Researcher: The target is the ribonuclease P protein component from Gammaproteobacteria: MERPVPGQGYGFPRSHRLVSPVEFRSVFEEAFRSSDSWLTVLARPNDRAHARLGLALSRKQIRKAVDRNRIKRLVRESFRCRQAELGAFDYVVMARTPATAVNSAVLRRALEKHWLRLTRRCSDSSSP

The starting design is this minibinder: MPFTEEEFEAILSGFASIYLAEIGEGELDPEEVERRMREKFEDYEFDGDENPSLPLLVAFALLQEVVEEEREQ

Backbone model:
């Protein structure tokens, strides 16, 4: 069996850092989720002074690129407008097939409810 | 993709291990969990290069999907 050649072009000399198994489990216990028929939004604490956004959209569930791009723009705009209120947390937004059939105003309101719900939960974890 | 192939493999392996330790040994083989998560990941497009939690949180959500799908059997 051949071992990999050192210096592969991935540019990642130190892997991402997961903490020990005990701390790894604790990290997963701190993740928060808010879901409805259209969206799932996940959050976890970060070590920065501001919120960060990630998007993950299934090409199998949302087959048309125009639909995926509409959702991405809607999410990015909402995140940008609320970033000062979102705290020091990393957020990920995922969308389900029904999100393609709902108009943007309805989807935006749903996303806003998820932000509010998650910021309350994240604040409660930080506040005591 | 906001992470390397090496990082992706480590995330999948870590989640299969967490499934065994935290959720249960019962109905699913960890290799089957990892395979199904990989299939789901391959369907996704990602955006958010500066969010290192992205692959971890997606993997967490997809693990829950795999578990839920098996319980519906």

How does it sit?

Modeller: Everything I describe, structures and outcomes alike, is computed rather than measured. The binder's strand pairs with the target's strand around Leu55 and Leu57, with binder Glu45 and Asp47 facing the target's basic Arg68, Lys72 and Arg76. The binder's first helix covers target Phe24 and Phe28, and its third lies across the target's sheet.

Researcher: What happens with Glu45Gly and Glu50Arg in the binder?

Modeller: They are predicted to diminish binding sharply. Glu45 forms salt bridges with target Arg68 and Lys72, while loop residue Glu50 only grazes target Arg52. The variant cannot be placed reliably, so its contacts are unknown. Losing acids beside a basic surface, and making the strand more flexible, could both contribute.

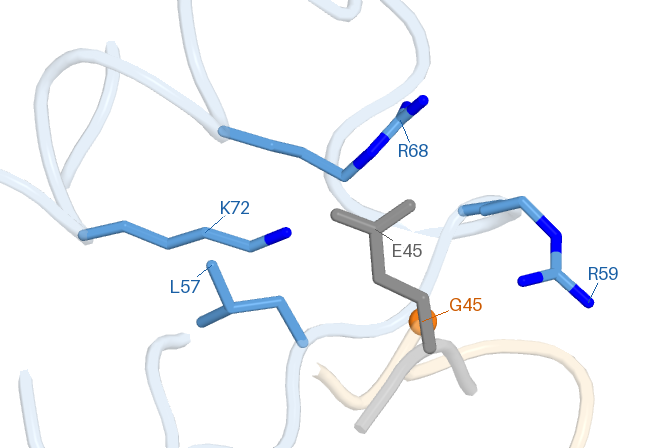
Glu45Gly laid onto the earlier pose near target Leu57, Arg68 and Lys72, with the old side chain gray, the new orange and target residues blue. Throughout, dashed lines are the polar contacts of just the one model drawn; some don't hold up in repeat predictions, and the text doesn't count them.

Researcher: And Phe15Tyr with Leu57Phe?

Modeller: The modelled interaction gets weaker. In the first helix, residue 15 trades target Phe28 for Phe24. In the third, Phe57 keeps leucine's contacts with target Leu42, Ala43, Arg44 and Val92, adding Val27 and Ala31. The extra reach brings no net benefit, and the contacts don't single out a cause.

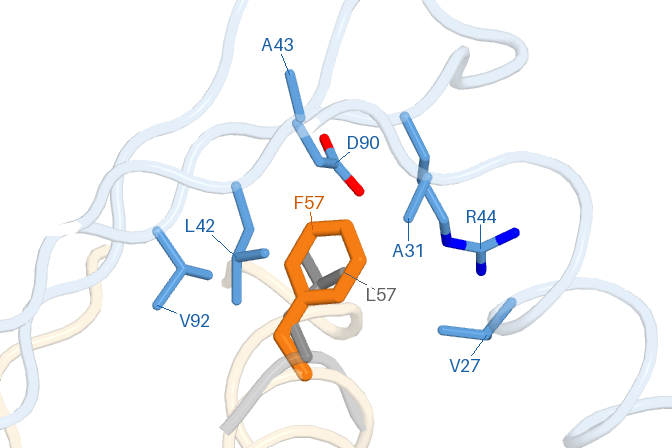
Leu57Phe among target Val27, Ala31, Leu42, Arg44 and Val92.

Researcher: What about Glu45Asp and Asn51Ser?

Modeller: That pair is expected to hurt. The shorter Asp45 keeps both salt bridges but lies less closely against target Arg68 and Lys72. Ser51 hydrogen-bonds to target Arg52 and Asp90, giving up asparagine's bond to the Tyr91 backbone. Either mutation could be responsible.

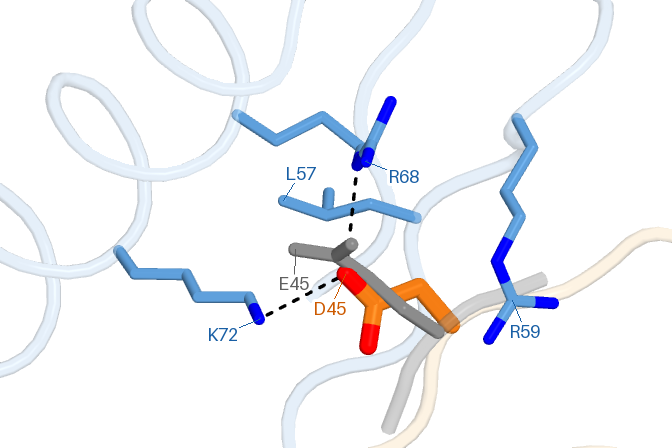
Glu45Asp beside target Leu57, Arg59, Arg68 and Lys72.

Researcher: How do Ile11Glu and Leu57Tyr fare?

Modeller: Predicted binding is about unchanged. Residue 11, previously without a steady partner, meets target Arg17. Tyr57 leaves target Leu42 and Ala43 but hydrogen-bonds to Arg44 and Asp90. The pose shifts and binder Asn51 loses contacts, so gains and losses may cancel.

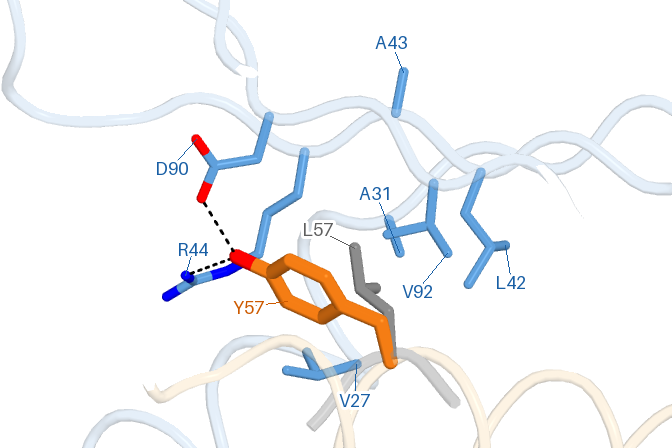
Leu57Tyr with target Val27, Leu42, Arg44, Asp90 and Val92.

Researcher: And Phe46Trp with Gly48Tyr?

Modeller: Little difference is expected. The strand's Trp46 rests on target Ala56 as phenylalanine does, and Tyr48, like glycine, only skims target Leu53 and Gly54. Neither larger side chain finds a new partner.

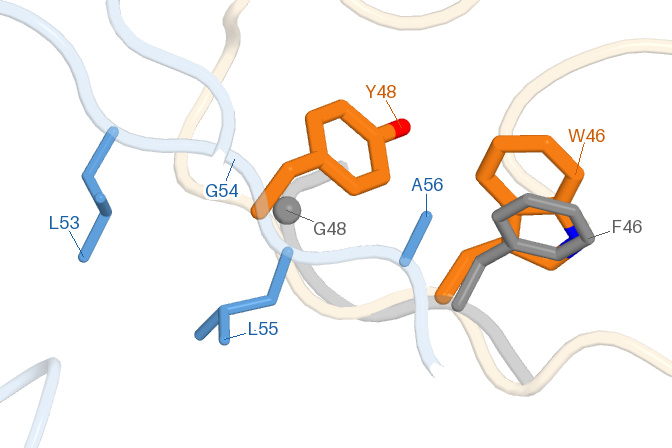
Phe46Trp and Gly48Tyr along target Leu53, Gly54, Leu55 and Ala56.

Researcher: What do Tyr44Met and Pro55Met do?

Modeller: They are predicted to boost binding, making this variant the running best. Met44 retains tyrosine's contact with target Ala56 and backbone bond to Arg59, but drops Leu57, Ser58 and Met94. Binder Asp43 gains hydrogen bonds to target Ser58 and the Lys60 backbone. Residue 55 has no steady partner either way. A flexible methionine may let the strand settle, or removing proline may steady the third helix.

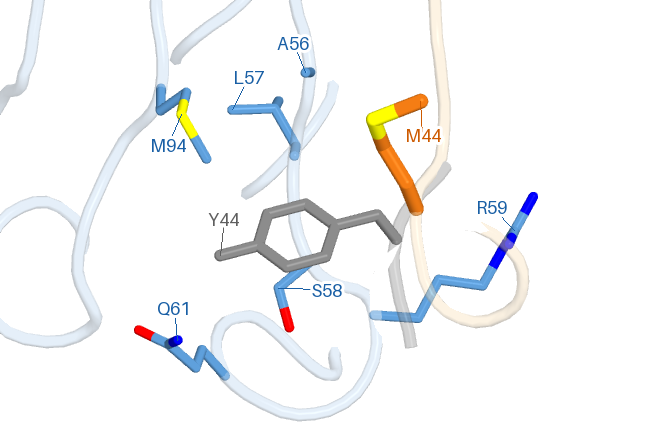
Tyr44Met near target Ala56, Ser58, Arg59 and Met94.

Researcher: On that background, what about Ser53Arg and Leu63Glu?

Modeller: The modelled interaction gets much weaker. Ser53 hydrogen-bonds to target Arg44 and Asp90. Arginine makes a salt bridge with Asp90 but brings positive charge close to target Arg44 and Arg52, probably causing repulsion. Glu63 adds only a glancing contact with target Phe28, a poor partner for an acid.

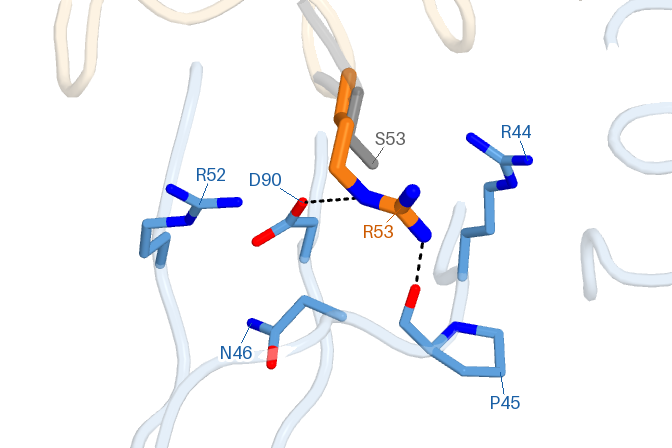
Ser53Arg among target Arg44, Pro45, Arg52 and Asp90.

Researcher: And Ala10Gln with Glu68Arg?

Modeller: This is expected to be a weaker binder. Gln10 reaches target Leu18, where alanine has no steady contact. Reversing the charge at binder position 68, in the third helix, removes a salt bridge to target Arg33, plausibly outweighing that gain.

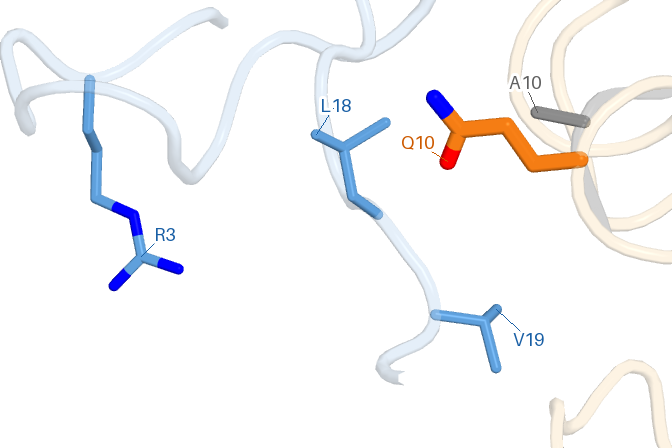
Ala10Gln near target Arg3, Leu18 and Val19.

Researcher: How about Glu6Met and Asp47Arg?

Modeller: Together they are predicted to diminish binding. Neither residue at position 6 engages the target. Arg47 keeps the backbone pairing with target Leu55, but loses aspartate's salt bridge to Arg76 and sits near the similarly charged Lys72. That mismatch is the likelier cause.

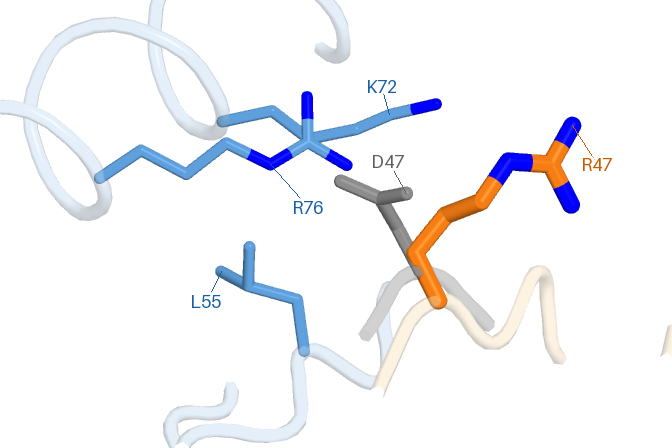
Asp47Arg beside target Leu55, Lys72 and Arg76.

Researcher: What comes of Asp43Gln and Asp49Tyr?

Modeller: They are expected to hurt. Just before the strand, Gln43 keeps the backbone pairing with target Arg59 but loses aspartate's hydrogen bonds to Ser58 and the Arg59 and Lys60 backbone. Tyr49 leans on target Arg52, which aspartate hardly reaches. Shedding both negative charges may matter against so basic a target.

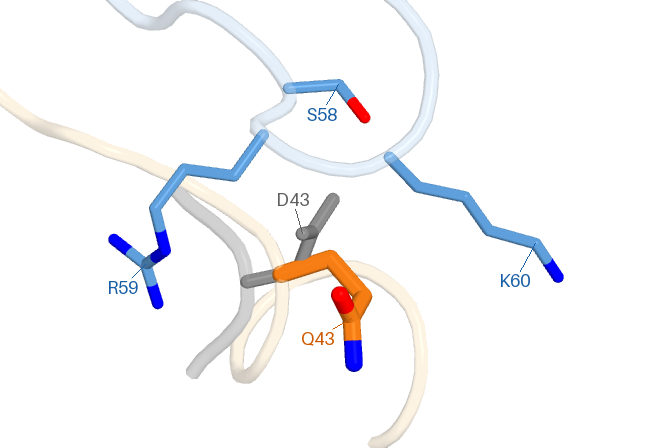
Asp43Gln beside target Ser58, Arg59 and Lys60.

Researcher: And Ile18Ala with Leu62Phe?

Modeller: The modelled interaction gets stronger, and this becomes the running best. Ala18 still touches target Phe24 and Phe28, losing Pro21. Phe62 reaches target Met94, which leucine does not, and binder Val58 and Ala61 gain contacts with the sheet. Less bulk on the first helix and more on the third may improve the fit, though neither mutation is isolated.

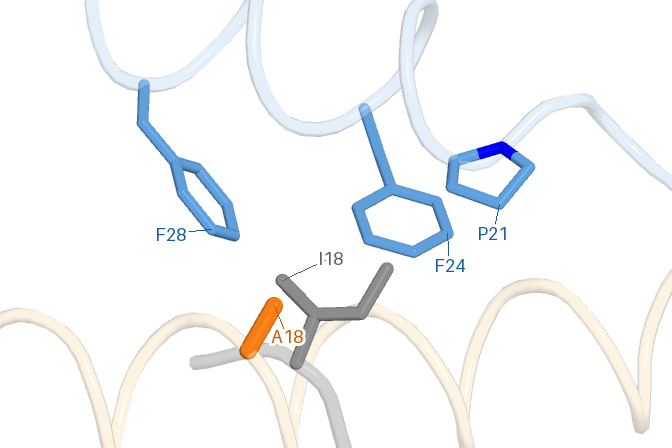
Ile18Ala facing target Pro21, Phe24 and Phe28.

Researcher: From there, what about Glu22Asp and Asp43Asn?

Modeller: Predicted binding holds roughly steady. Either acid at position 22 only brushes target Phe28. Asn43 loses the same hydrogen bonds as Gln43, so those bonds alone probably don't explain the glutamine variant's decline.

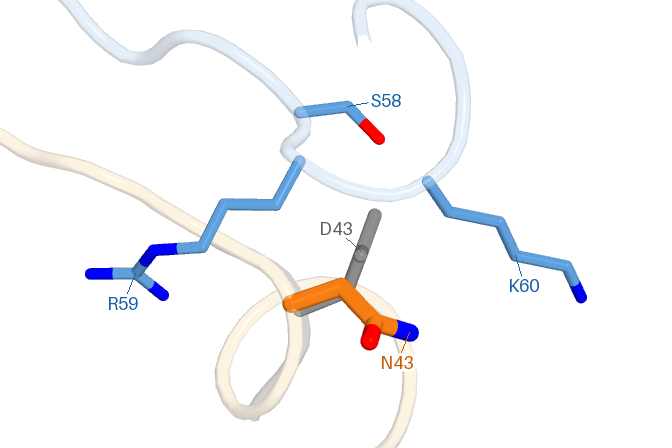
Asp43Asn beside target Ser58, Arg59 and Lys60.

Researcher: What do Phe15Met and Ser53Gly give?

Modeller: An expected stronger binder, which takes over as the running best. Met15 stays against target Phe24 and Phe28 but releases Val27. Gly53 gives up serine's hydrogen bonds, while binder Asn51 gains one to target Arg52. Methionine may mould to the aromatic rings, or glycine may leave room beside the arginines.

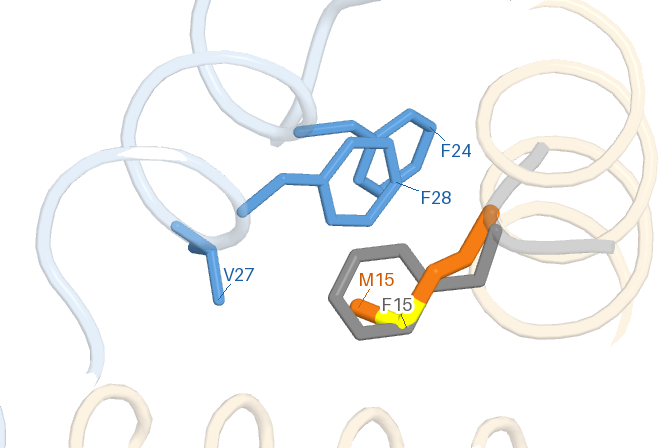
Phe15Met against target Phe24, Val27 and Phe28.

Researcher: How do Ala10Arg and Leu54Ala compare with that?

Modeller: Binding is predicted to diminish. Arg10 gains a hydrogen bond to target His16 and touches Val19. But Leu54, early in the third helix, covers target Leu53, Gly54 and Asp90, and alanine hardly reaches the sheet. That lost packing seems the likelier cost.

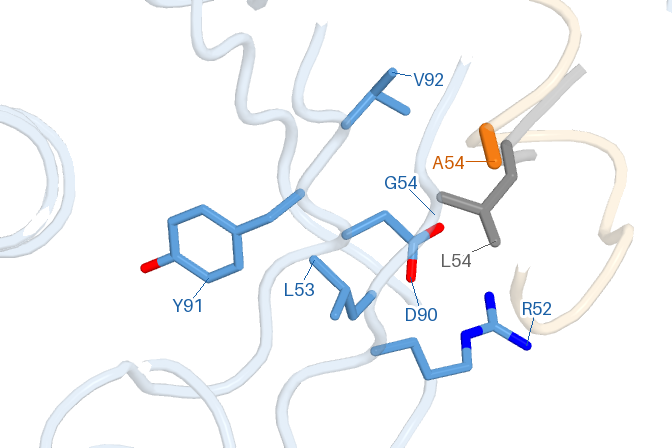
Leu54Ala over target Leu53, Gly54, Asp90 and Val92.

Researcher: And Asn51Ile with Gln64Tyr?

Modeller: They are expected to hurt badly. Isoleucine cannot make asparagine's hydrogen bond to target Arg52. Tyr64 settles against target Arg33, which glutamine only grazes, and binder Glu68 loses its salt bridge there. Both mutations may therefore disrupt polar contacts.

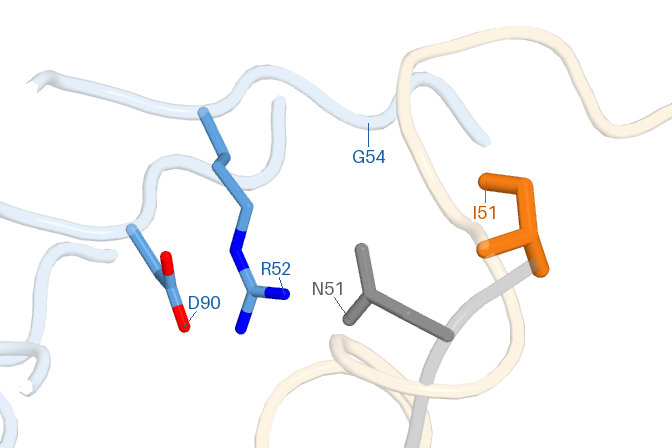
Asn51Ile near target Arg52, Gly54 and Asp90.

Researcher: What about Glu22Phe and Phe62Trp?

Modeller: The modelled interaction stays about level. In the running best, Glu22 is attracted to target Arg25 but lies near the acidic Glu29. Phenylalanine replaces both effects with packing against those residues and Phe28, perhaps an even trade. Trp62 keeps target Met94 and adds Ala56.

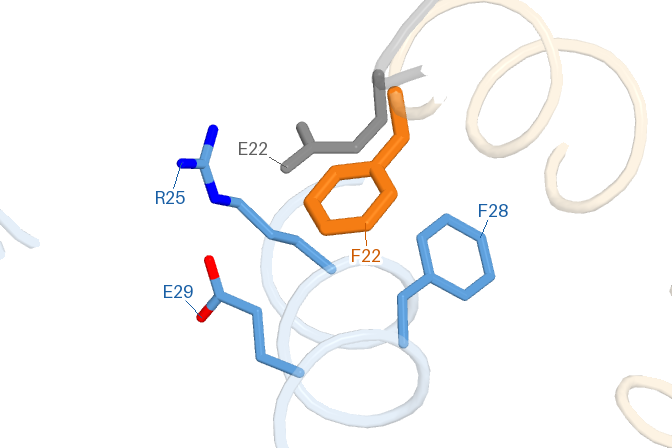
Glu22Phe beside target Arg25, Phe28 and Glu29.

Researcher: And Ile11His with Leu57Trp?

Modeller: This is expected to be a far weaker binder. His11 loses isoleucine's contact with target Val19. Trp57 leaves target Asp90 and Val92 for Phe28 and Ala31, the pose shifts, and binder Met15 and Ala18 come off Phe28. Tyrosine is tolerated here in an earlier variant, but tryptophan may be large enough to displace the first helix.

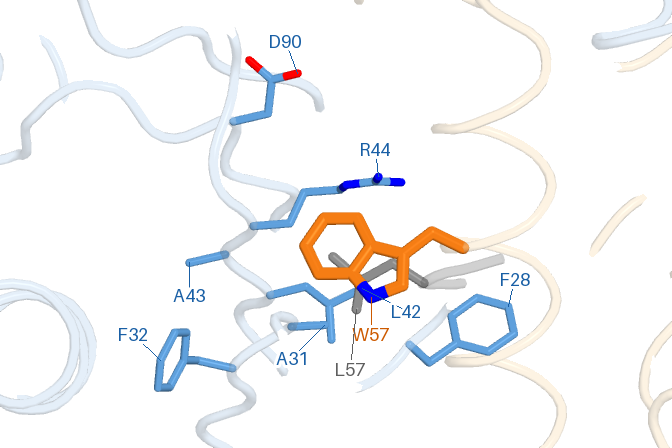
Leu57Trp among target Phe28, Ala31, Leu42 and Arg44.

Researcher: What happens with Glu45Tyr and Phe46Asn?

Modeller: They are predicted to diminish binding greatly. No dependable pose emerges, so new contacts can't be assigned. The mutations remove the acid facing target Arg68 and Lys72 and the ring covering Gly54, Leu55 and Ala56, probably undermining the strand's hold.

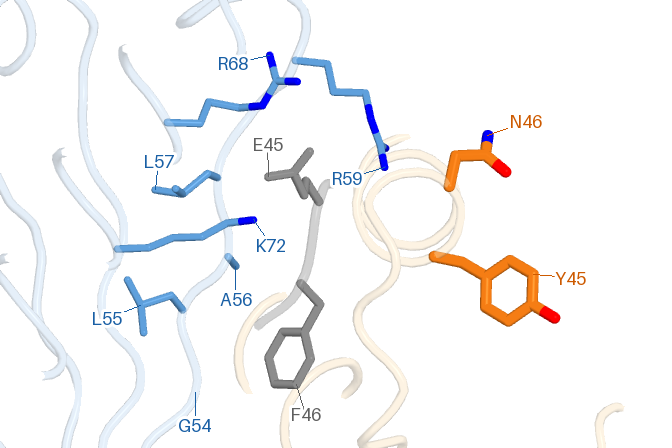
Glu45Tyr and Phe46Asn laid onto the earlier pose near target Leu55, Ala56, Arg68 and Lys72.

Researcher: Which design is best overall?

Modeller: The one carrying Tyr44Met, Pro55Met, Ile18Ala, Leu62Phe, Phe15Met and Ser53Gly. Its interface is confidently modelled, and it is predicted to bind far more strongly than the starting design.

Its sequence is: MPFTEEEFEAILSGMASAYLAEIGEGELDPEEVERRMREKFEDMEFDGDENPGLMLLVAFAFLQEVVEEEREQ

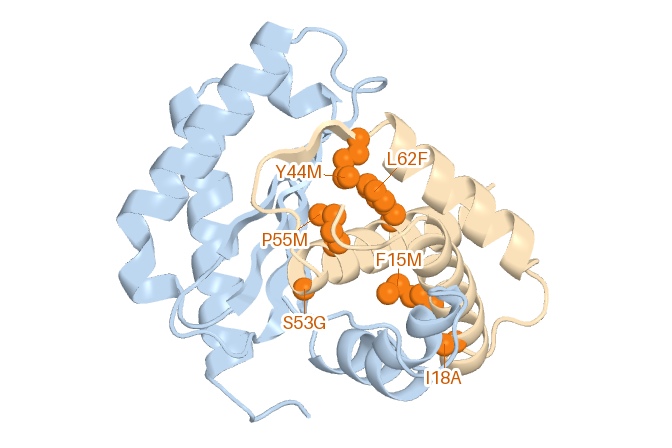
The final complex, with the target pale blue, the binder pale orange and side chains that differ from the start as orange spheres.

Researcher: So what does this target want from a binder?

Modeller: The predictions favor a strand paired with target Leu55 through Arg59, with binder Glu45 and Asp47 meeting Arg68, Lys72 and Arg76, and an aromatic residue at 46 between them. Over the target's sheet they favor leucine at binder positions 54 and 57 and a ring at 62 reaching Met94. Modest hydrophobic side chains, binder Met15 and Ala18, suit target Phe24 and Phe28. At the edges, binder Asn51 pairs with target Arg52 and Glu68 with Arg33, while position 53 does well small.

Since the mutations come in pairs, these preferences are inferences. The predictions argue against removing the acid at binder position 45, placing arginine at 47, 53 or 68, trimming Leu54, making 51 hydrophobic, or enlarging 57 to tryptophan.